Biochemist: The target is biogenesis of lysosome-related organelles complex 1 subunit 5, from Flavobacteriaceae, possibly just one domain of it.

Target sequence: MEEVATNHIGLEAFHRESRKWISQLDFTADEITFFNHLLHSYVFEPDTPGLFQTLQKHQREIDLTRTKCVEMKRALLEHENQLSGLMEISSKTLDKAYQQHHLQFKEQMEECMRSFQKLKAEIFAYGQQILKKRHRRG

Starting minibinder: SMEEIRQLFIQYVEMYKKGELNSPEAREILKKINEILKGMDDEDDLEEVLKLALELLKVVMENEEAAAQ

Computed backbone of the complex, before any changes:
Amino acid sequence: MEEVATNHIGLEAFHRESRKWISQLDFTADEITFFNHLLHSYVFEPDTPGLFQTLQKHQREIDLTRTKCVEMKRALLEHENQLSGLMEISSKTLDKAYQQHHLQFKEQMEECMRSFQKLKAEIFAYGQQILKKRHRRG
Amino acid sequence: SMEEIRQLFIQYVEMYKKGELNSPEAREILKKINEILKGMDDEDDLEEVLKLALELLKVVMENEEAAAQ
């Protein structure tokens, strides 16, 4: 009774955390779509070779982030399907392996979000440079 | 339209300040912004969007810096 109740509570916590990550990835994907359009717009066109290289770097980084988010979401959905099966049967041994796999997702999510935060700051700095140059020309 | 996208940015910034970004409403606002951007090629409109986007990014970075403390 106590062991079964403890396993169910633990699995439910994994479910809630996985749902949170999927929601974060969906939101990140929408942000990525926004930044991709902005980075390819005429407003972001550089007027120096150095700014051109910076723009290309950001465009590549946004594409890599999109790919990572898609891959992580697919893997998390599979992770959730496995959880549903565990909640229907005894899970003593599988809980331990599932828990370790879950911790790997946690680390991947934290790294992905931190990297995206850094990328957003870099895009902001690039946008500020472009905006200031446009005002000086006017 | 430019007025429509400006109102969407204002709404998004307010939701960001309230910590409501993981809501379906916030996600829908961002999708609408992206749809409008796909059809936009007027330079004056794109410059205004850049200013709005920079305001949003400033709010994002300030909140993320506070959370990292």

How does the binder sit?

Structural biologist: It has three helices. The second lies along the target helix running from Asp26 to His37, while the third reaches target Phe124 and Leu131 on another helix and Val43 and Phe44 in a loop. All structures and binding effects here come from prediction, not laboratory measurement.

Biochemist: The first step mutates binder Leu21 to His and Met61 to Leu. What happens?

Structural biologist: The pair ranks higher and becomes the parent, the design that later mutations build on. Loop residue 21 still meets target Phe27. On helix 3, Leu61 keeps target Ala121 and Phe124 and adds Lys120. Either mutation could be responsible.

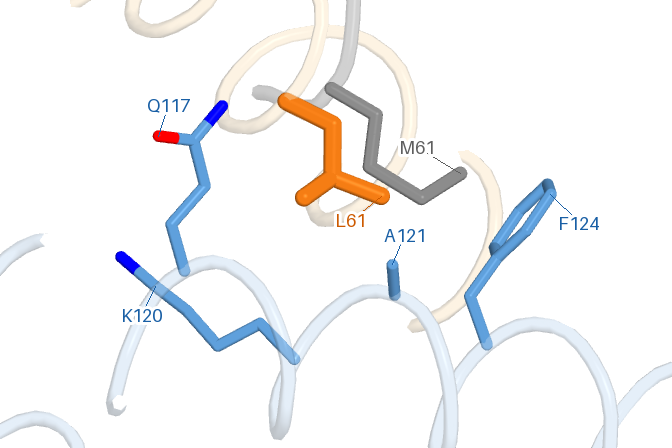
Met61 to Leu near target Lys120, Ala121 and Phe124, with the old side chain gray, the new one orange and target residues blue. These views use one predicted model apiece and draw its polar contacts as dashes; the text follows the consensus of the predictions, so the two can differ.

Biochemist: What about Lys38 to Arg with Glu64 to Asp?

Structural biologist: That ranks lower, so the parent stays. On helix 2, Lys38 rested against target His37, whereas Arg only grazes target Tyr42. Asp64 keeps glutamate's contacts, including a salt bridge to target Lys120. Elsewhere, binder Glu43 loses its bridge to target Arg134.

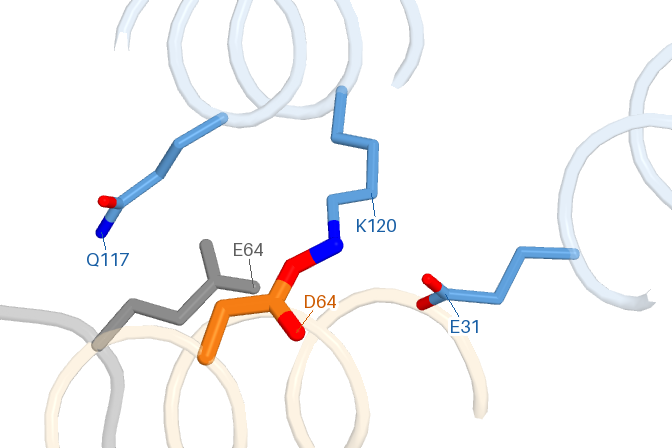
Glu64 to Asp beside target Glu31, Gln117 and Lys120.

Biochemist: And His21 to Val with Ile33 to Asp?

Structural biologist: They are predicted to impair binding severely. Both positions keep their partners, target Phe27 and Phe34 respectively. Putting a carboxylate against a nonpolar ring may be costly, though Asp33 is not tested alone.

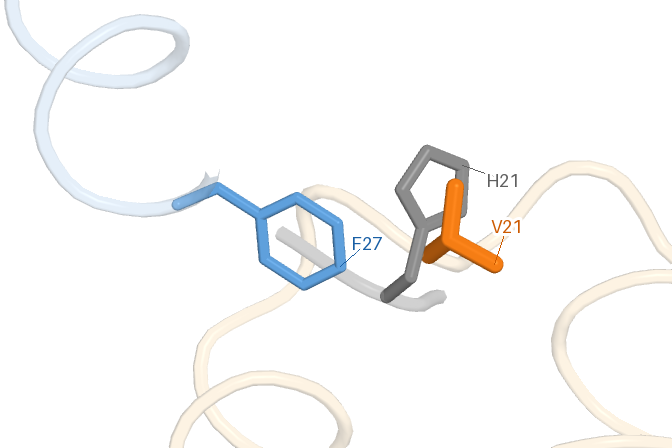
His21 to Val next to target Phe27.

Biochemist: Arg27 to Tyr, by itself?

Structural biologist: It ranks far lower. On helix 2, Arg27 lies against target Asp26 and Phe27 and forms a salt bridge with Asp30. With tyrosine, the binder cannot be placed reliably, which suggests this acidic patch wants a positive charge.

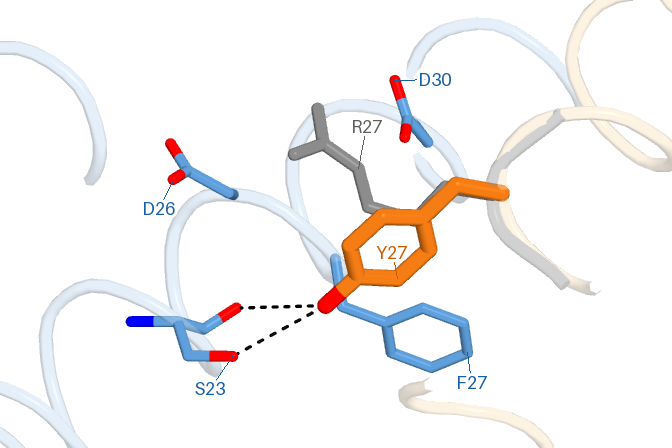
Arg27 to Tyr among target Ser23, Asp26, Phe27 and Asp30.

Biochemist: How does Leu46 to Gln fare?

Structural biologist: It is predicted to be strongly beneficial, and is carried forward. Early in helix 3, leucine touched target Val43. Glutamine instead meets target Ser41 and Tyr42 and hydrogen-bonds to the Tyr42 backbone. An amide plausibly suits this loop because it can satisfy backbone groups that leucine cannot.

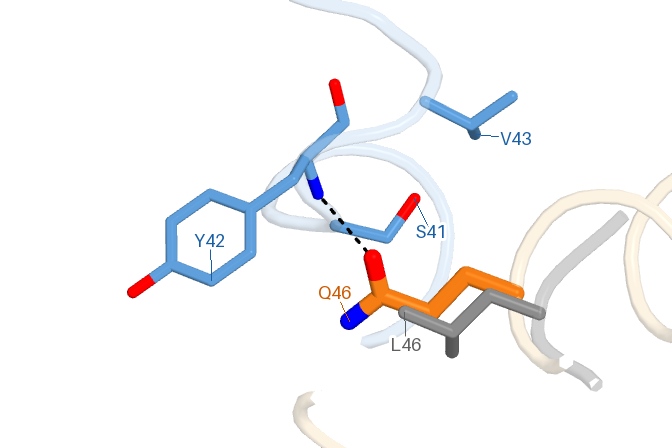
Leu46 to Gln by target Ser41, Tyr42 and Val43.

Biochemist: One turn along, Leu50 to Ala?

Structural biologist: That is predicted to be harmful. Leucine spans target Leu38, Val43, Phe44 and Leu131, while alanine reaches only Val43 and Leu131, probably leaving a hydrophobic hollow underfilled.

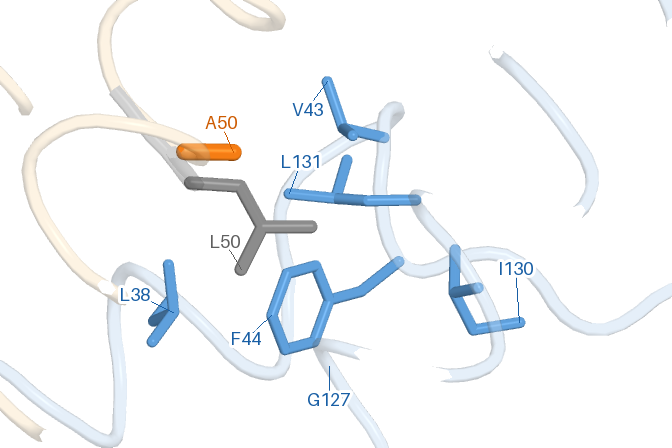
Leu50 to Ala amid target Leu38, Val43, Phe44 and Leu131.

Biochemist: Phe9 to Glu together with Asn22 to Tyr?

Structural biologist: The combination ranks much lower. Phe9, on helix 1, touched target Phe34, and glutamate makes no lasting contact. In the loop, Tyr22 stays on target Phe27 and swaps a hydrogen bond with Ser23 for one with Gln24. Losing the nonpolar Phe9 may be the problem, but the effects cannot be separated.

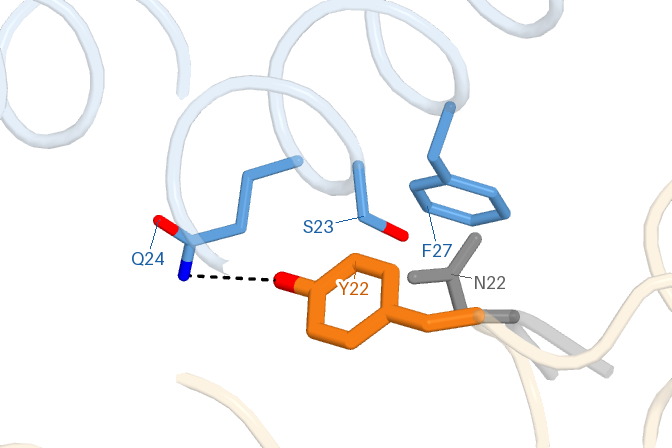
Asn22 to Tyr near target Ser23, Gln24 and Phe27.

Biochemist: What of Asn22 to Gln with Leu57 to Ile?

Structural biologist: These are predicted to improve binding, and both join the parent. Gln22 keeps target Phe27 but drops the Ser23 bond. On helix 3, Ile57 adds target Phe34 to Phe35 and Phe124, so its branched shape may fit this aromatic cluster better. Binder Gln46 also gains a hydrogen bond to target Arg134 as binder Glu43 loses its salt bridge there. The credit belongs to the pair.

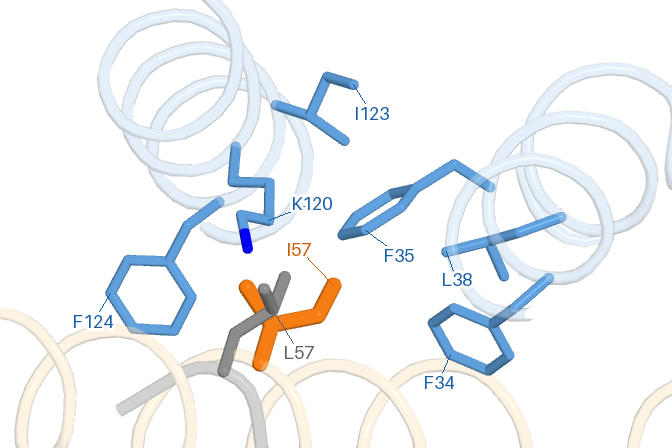
Leu57 to Ile among target Phe34, Phe35 and Phe124.

Biochemist: Asn34 to Gln and Asp42 to Ser?

Structural biologist: They are predicted to be neutral, so neither is kept. On helix 2, Gln34 preserves asparagine's hydrogen bond to the target Asp30 backbone, loses the one to Phe34, and bonds to His37 through its own backbone. Loop residue Asp42 only brushed target Tyr42, so serine gives up little.

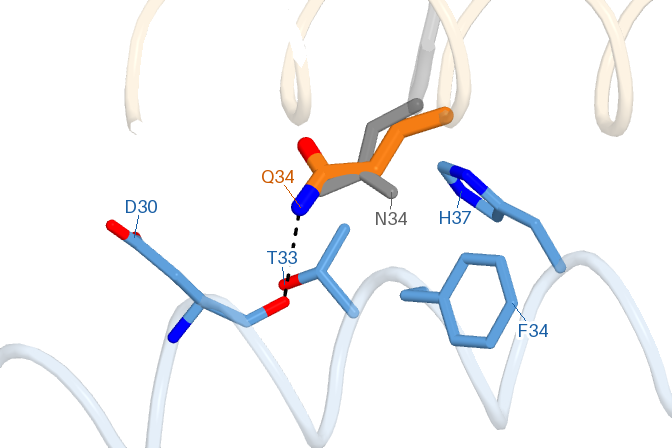
Asn34 to Gln beside target Asp30, Thr33, Phe34 and His37.

Biochemist: Leu30 to His plus Leu54 to Met?

Structural biologist: The ranking hardly moves, and the parent stands. On helix 2, His30 keeps target Asp30 and trades Phe34 for Phe27 and Glu31. On helix 3, Met54 loses target Leu131 but still covers Phe124, Gly127 and Gln128, as a similar nonpolar side chain might.

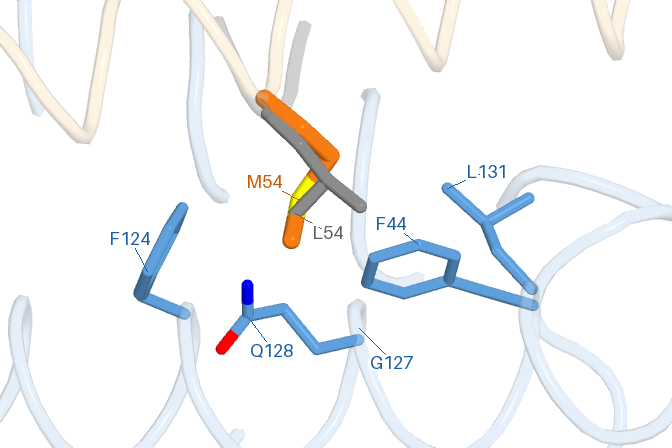
Leu54 to Met by target Phe124, Gly127, Gln128 and Leu131.

Biochemist: Lys31 to Arg?

Structural biologist: It is predicted to be harmless, but is not retained. Neither side chain at this helix 2 position engages the target consistently, and the charge is unchanged.

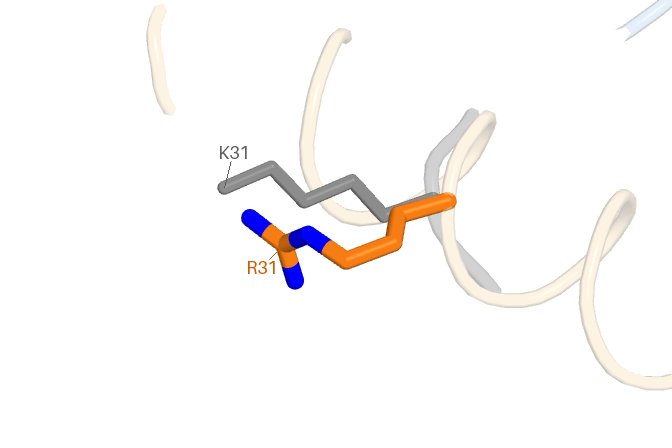
Lys31 to Arg, with no target residue close enough to draw.

Biochemist: And Val60 to Ile?

Structural biologist: It ranks about level, so valine stays. Both lean on target Lys120 from helix 3, and the extra carbon finds no new partner.

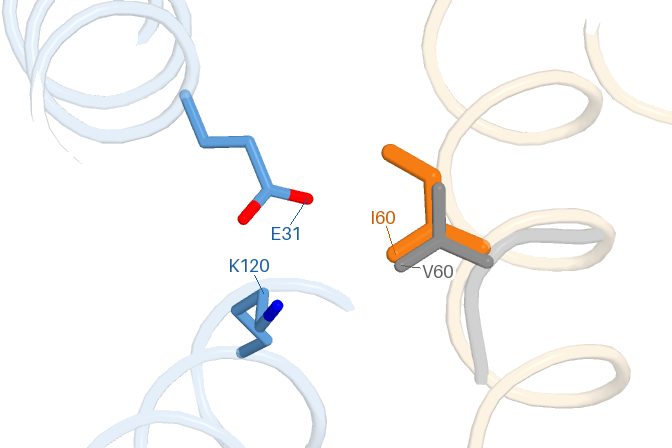
Val60 to Ile near target Glu31 and Lys120.

Biochemist: Asp42 to Lys alongside Glu64 to Trp?

Structural biologist: Again the prediction is neutral, and the parent is unchanged. Lys42 settles against target Tyr42. Late in helix 3, Trp64 keeps target Gln117 and adds Met113 and Arg114. It gives up the Lys120 salt bridge but also removes a like charge near target Glu31, so gains and losses may cancel.

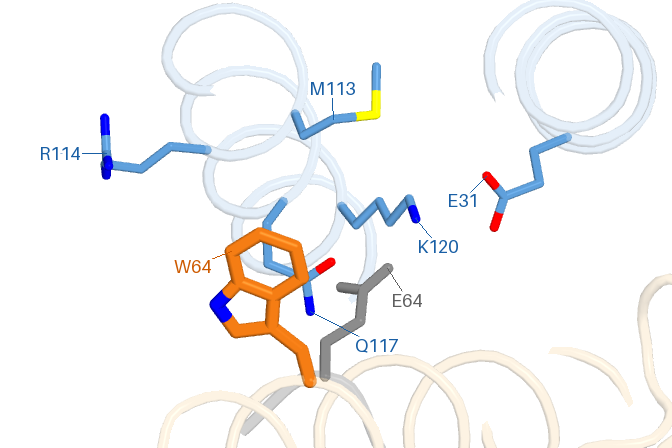
Glu64 to Trp with target Glu31, Met113, Arg114, Gln117 and Lys120.

Biochemist: Ile29 to Val?

Structural biologist: It ranks much the same and is left behind. This helix 2 position has no persistent target contact with either residue.

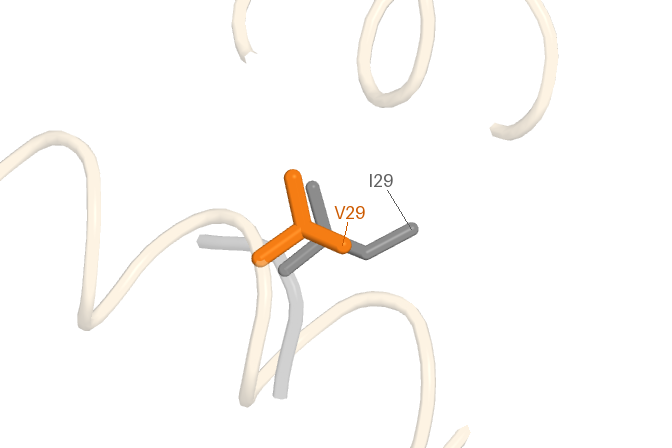
Ile29 to Val, with no target residue within drawing range.

Biochemist: What about Glu47 to Arg with Leu54 to Asp?

Structural biologist: Together they are predicted to be highly deleterious, leaving no dependable binding arrangement. On helix 3, Glu47 touched target Leu131 and hydrogen-bonded to His135. Arginine there might be repelled by target Arg134, while Asp54 would put charge on the nonpolar surface around Phe124. Either could be to blame.

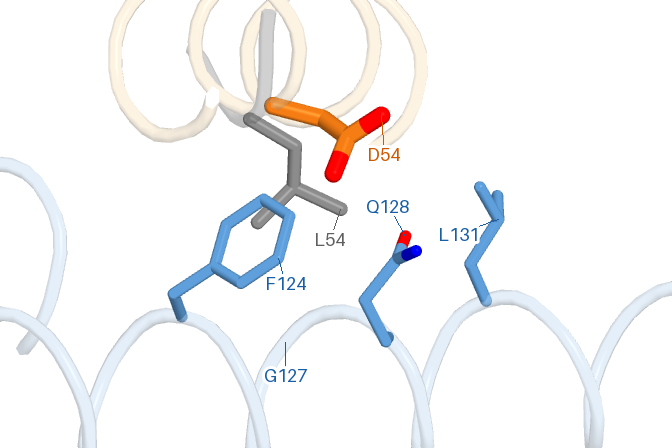
Leu54 to Asp, laid onto the parent's pose, near target Phe124, Gly127, Gln128 and Leu131.

Biochemist: Leu37 to Phe?

Structural biologist: That mutation alone ranks far lower. From helix 2, leucine fits against target Phe34, His37 and Leu38. The ring loses Phe34 and reaches Ser41, while binder Arg27 and Asn34 lose backbone hydrogen bonds to the target. The added bulk seems to shift the helix.

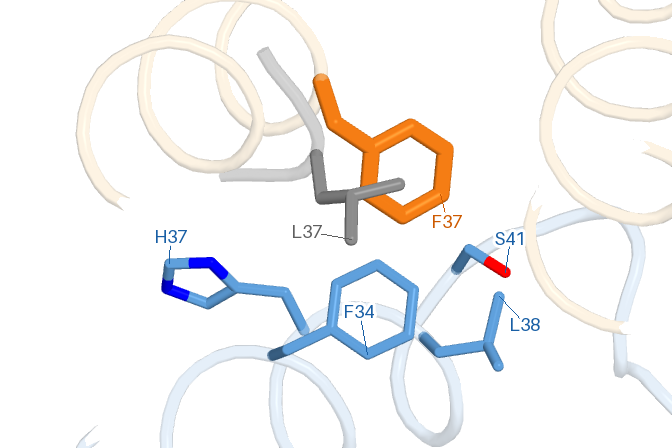
Leu37 to Phe among target Phe34, His37, Leu38 and Ser41.

Biochemist: Arg27 to Tyr combined with Leu54 to Met?

Structural biologist: This is predicted to be very harmful. Tyr27 keeps target Phe27 but loses the Asp26 backbone bond and the Asp30 salt bridge, and Met54 again misses target Leu131. Tyrosine is the likelier cause, since it ranked far lower alone and methionine was tolerated in another pairing.

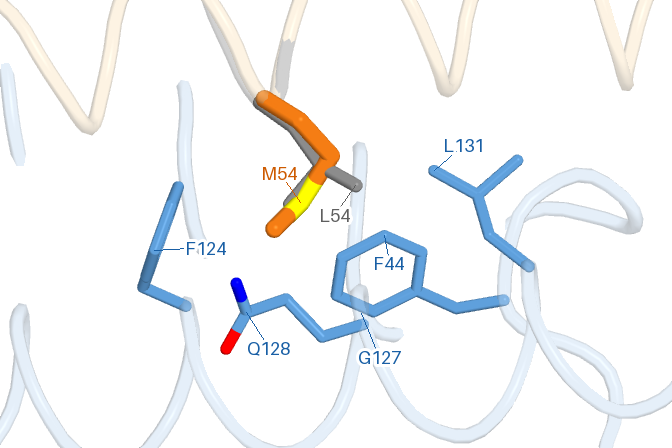
Leu54 to Met beside target Phe44, Phe124, Gly127, Gln128 and Leu131.

Biochemist: Leu30 to Arg and Ala53 to Lys?

Structural biologist: The ranking falls sharply. Arg30 forms a salt bridge with target Asp30 and leaves Phe34, but His30 left that ring too without evident cost. On helix 3, Lys53 puts a long, charged side chain where alanine met target Leu38, which may crowd the interface. Neither mutation is isolated.

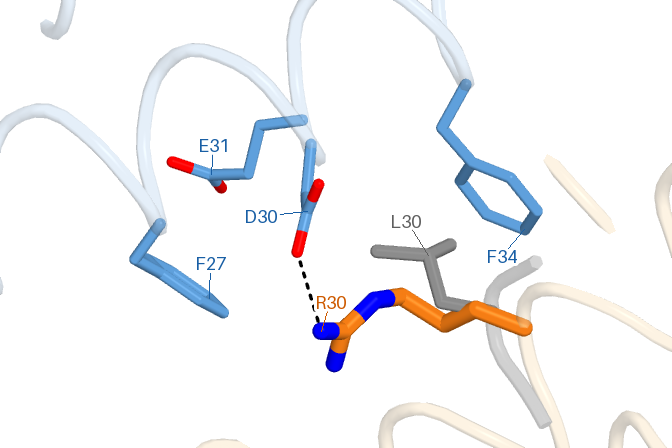
Leu30 to Arg near target Phe27, Asp30, Glu31 and Phe34.

Biochemist: Met40 to His with Leu50 to Glu?

Structural biologist: They are predicted to impair binding greatly, and the binder's position becomes uncertain. Loop residue Met40 touched target Val43, and Leu50 sat against target Phe44, Ile130 and Leu131. Burying an acid there is probably costly, though His40 may contribute.

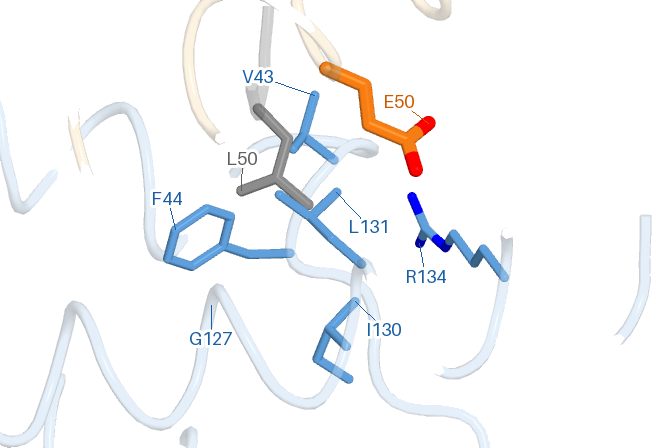
Leu50 to Glu amid target Val43, Phe44, Ile130 and Leu131.

Biochemist: Which design comes out best overall?

Structural biologist: The one carrying Leu21 to His, Asn22 to Gln, Leu46 to Gln, Leu57 to Ile and Met61 to Leu. It ranks far higher than the start, with a confidently predicted interface.

Final sequence: SMEEIRQLFIQYVEMYKKGEHQSPEAREILKKINEILKGMDDEDDQEEVLKLALELIKVVLENEEAAAQ

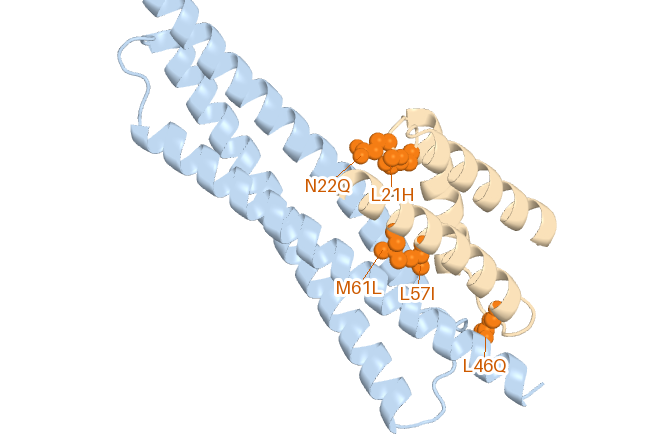
The final complex, with the target pale blue, the binder pale orange and side chains that differ from the start as orange spheres.

Biochemist: So what does this target want from a binder?

Structural biologist: The predictions favor a fitted nonpolar core with polar anchors at its edges. Binder Ile33, Leu37, Leu50, Leu54, Ile57 and Leu61 cover the surface around target Phe34, Leu38, Phe44, Phe124 and Leu131, where medium-sized hydrophobic side chains appear to fit best. At one edge, binder Arg27 supplies a positive charge for target Asp30. At the other, binder Gln46 offers an amide to the region around target Tyr42 and Arg134, the clearest single predicted gain. Binder positions 29, 31, 42, 60 and 64 look more forgiving.

The predictions argue against tyrosine at binder position 27, a bulky ring at 37 and a small residue at 50. They also disfavor new charges at 9, 33, 50, 53 and 54, though that evidence comes only from paired mutations.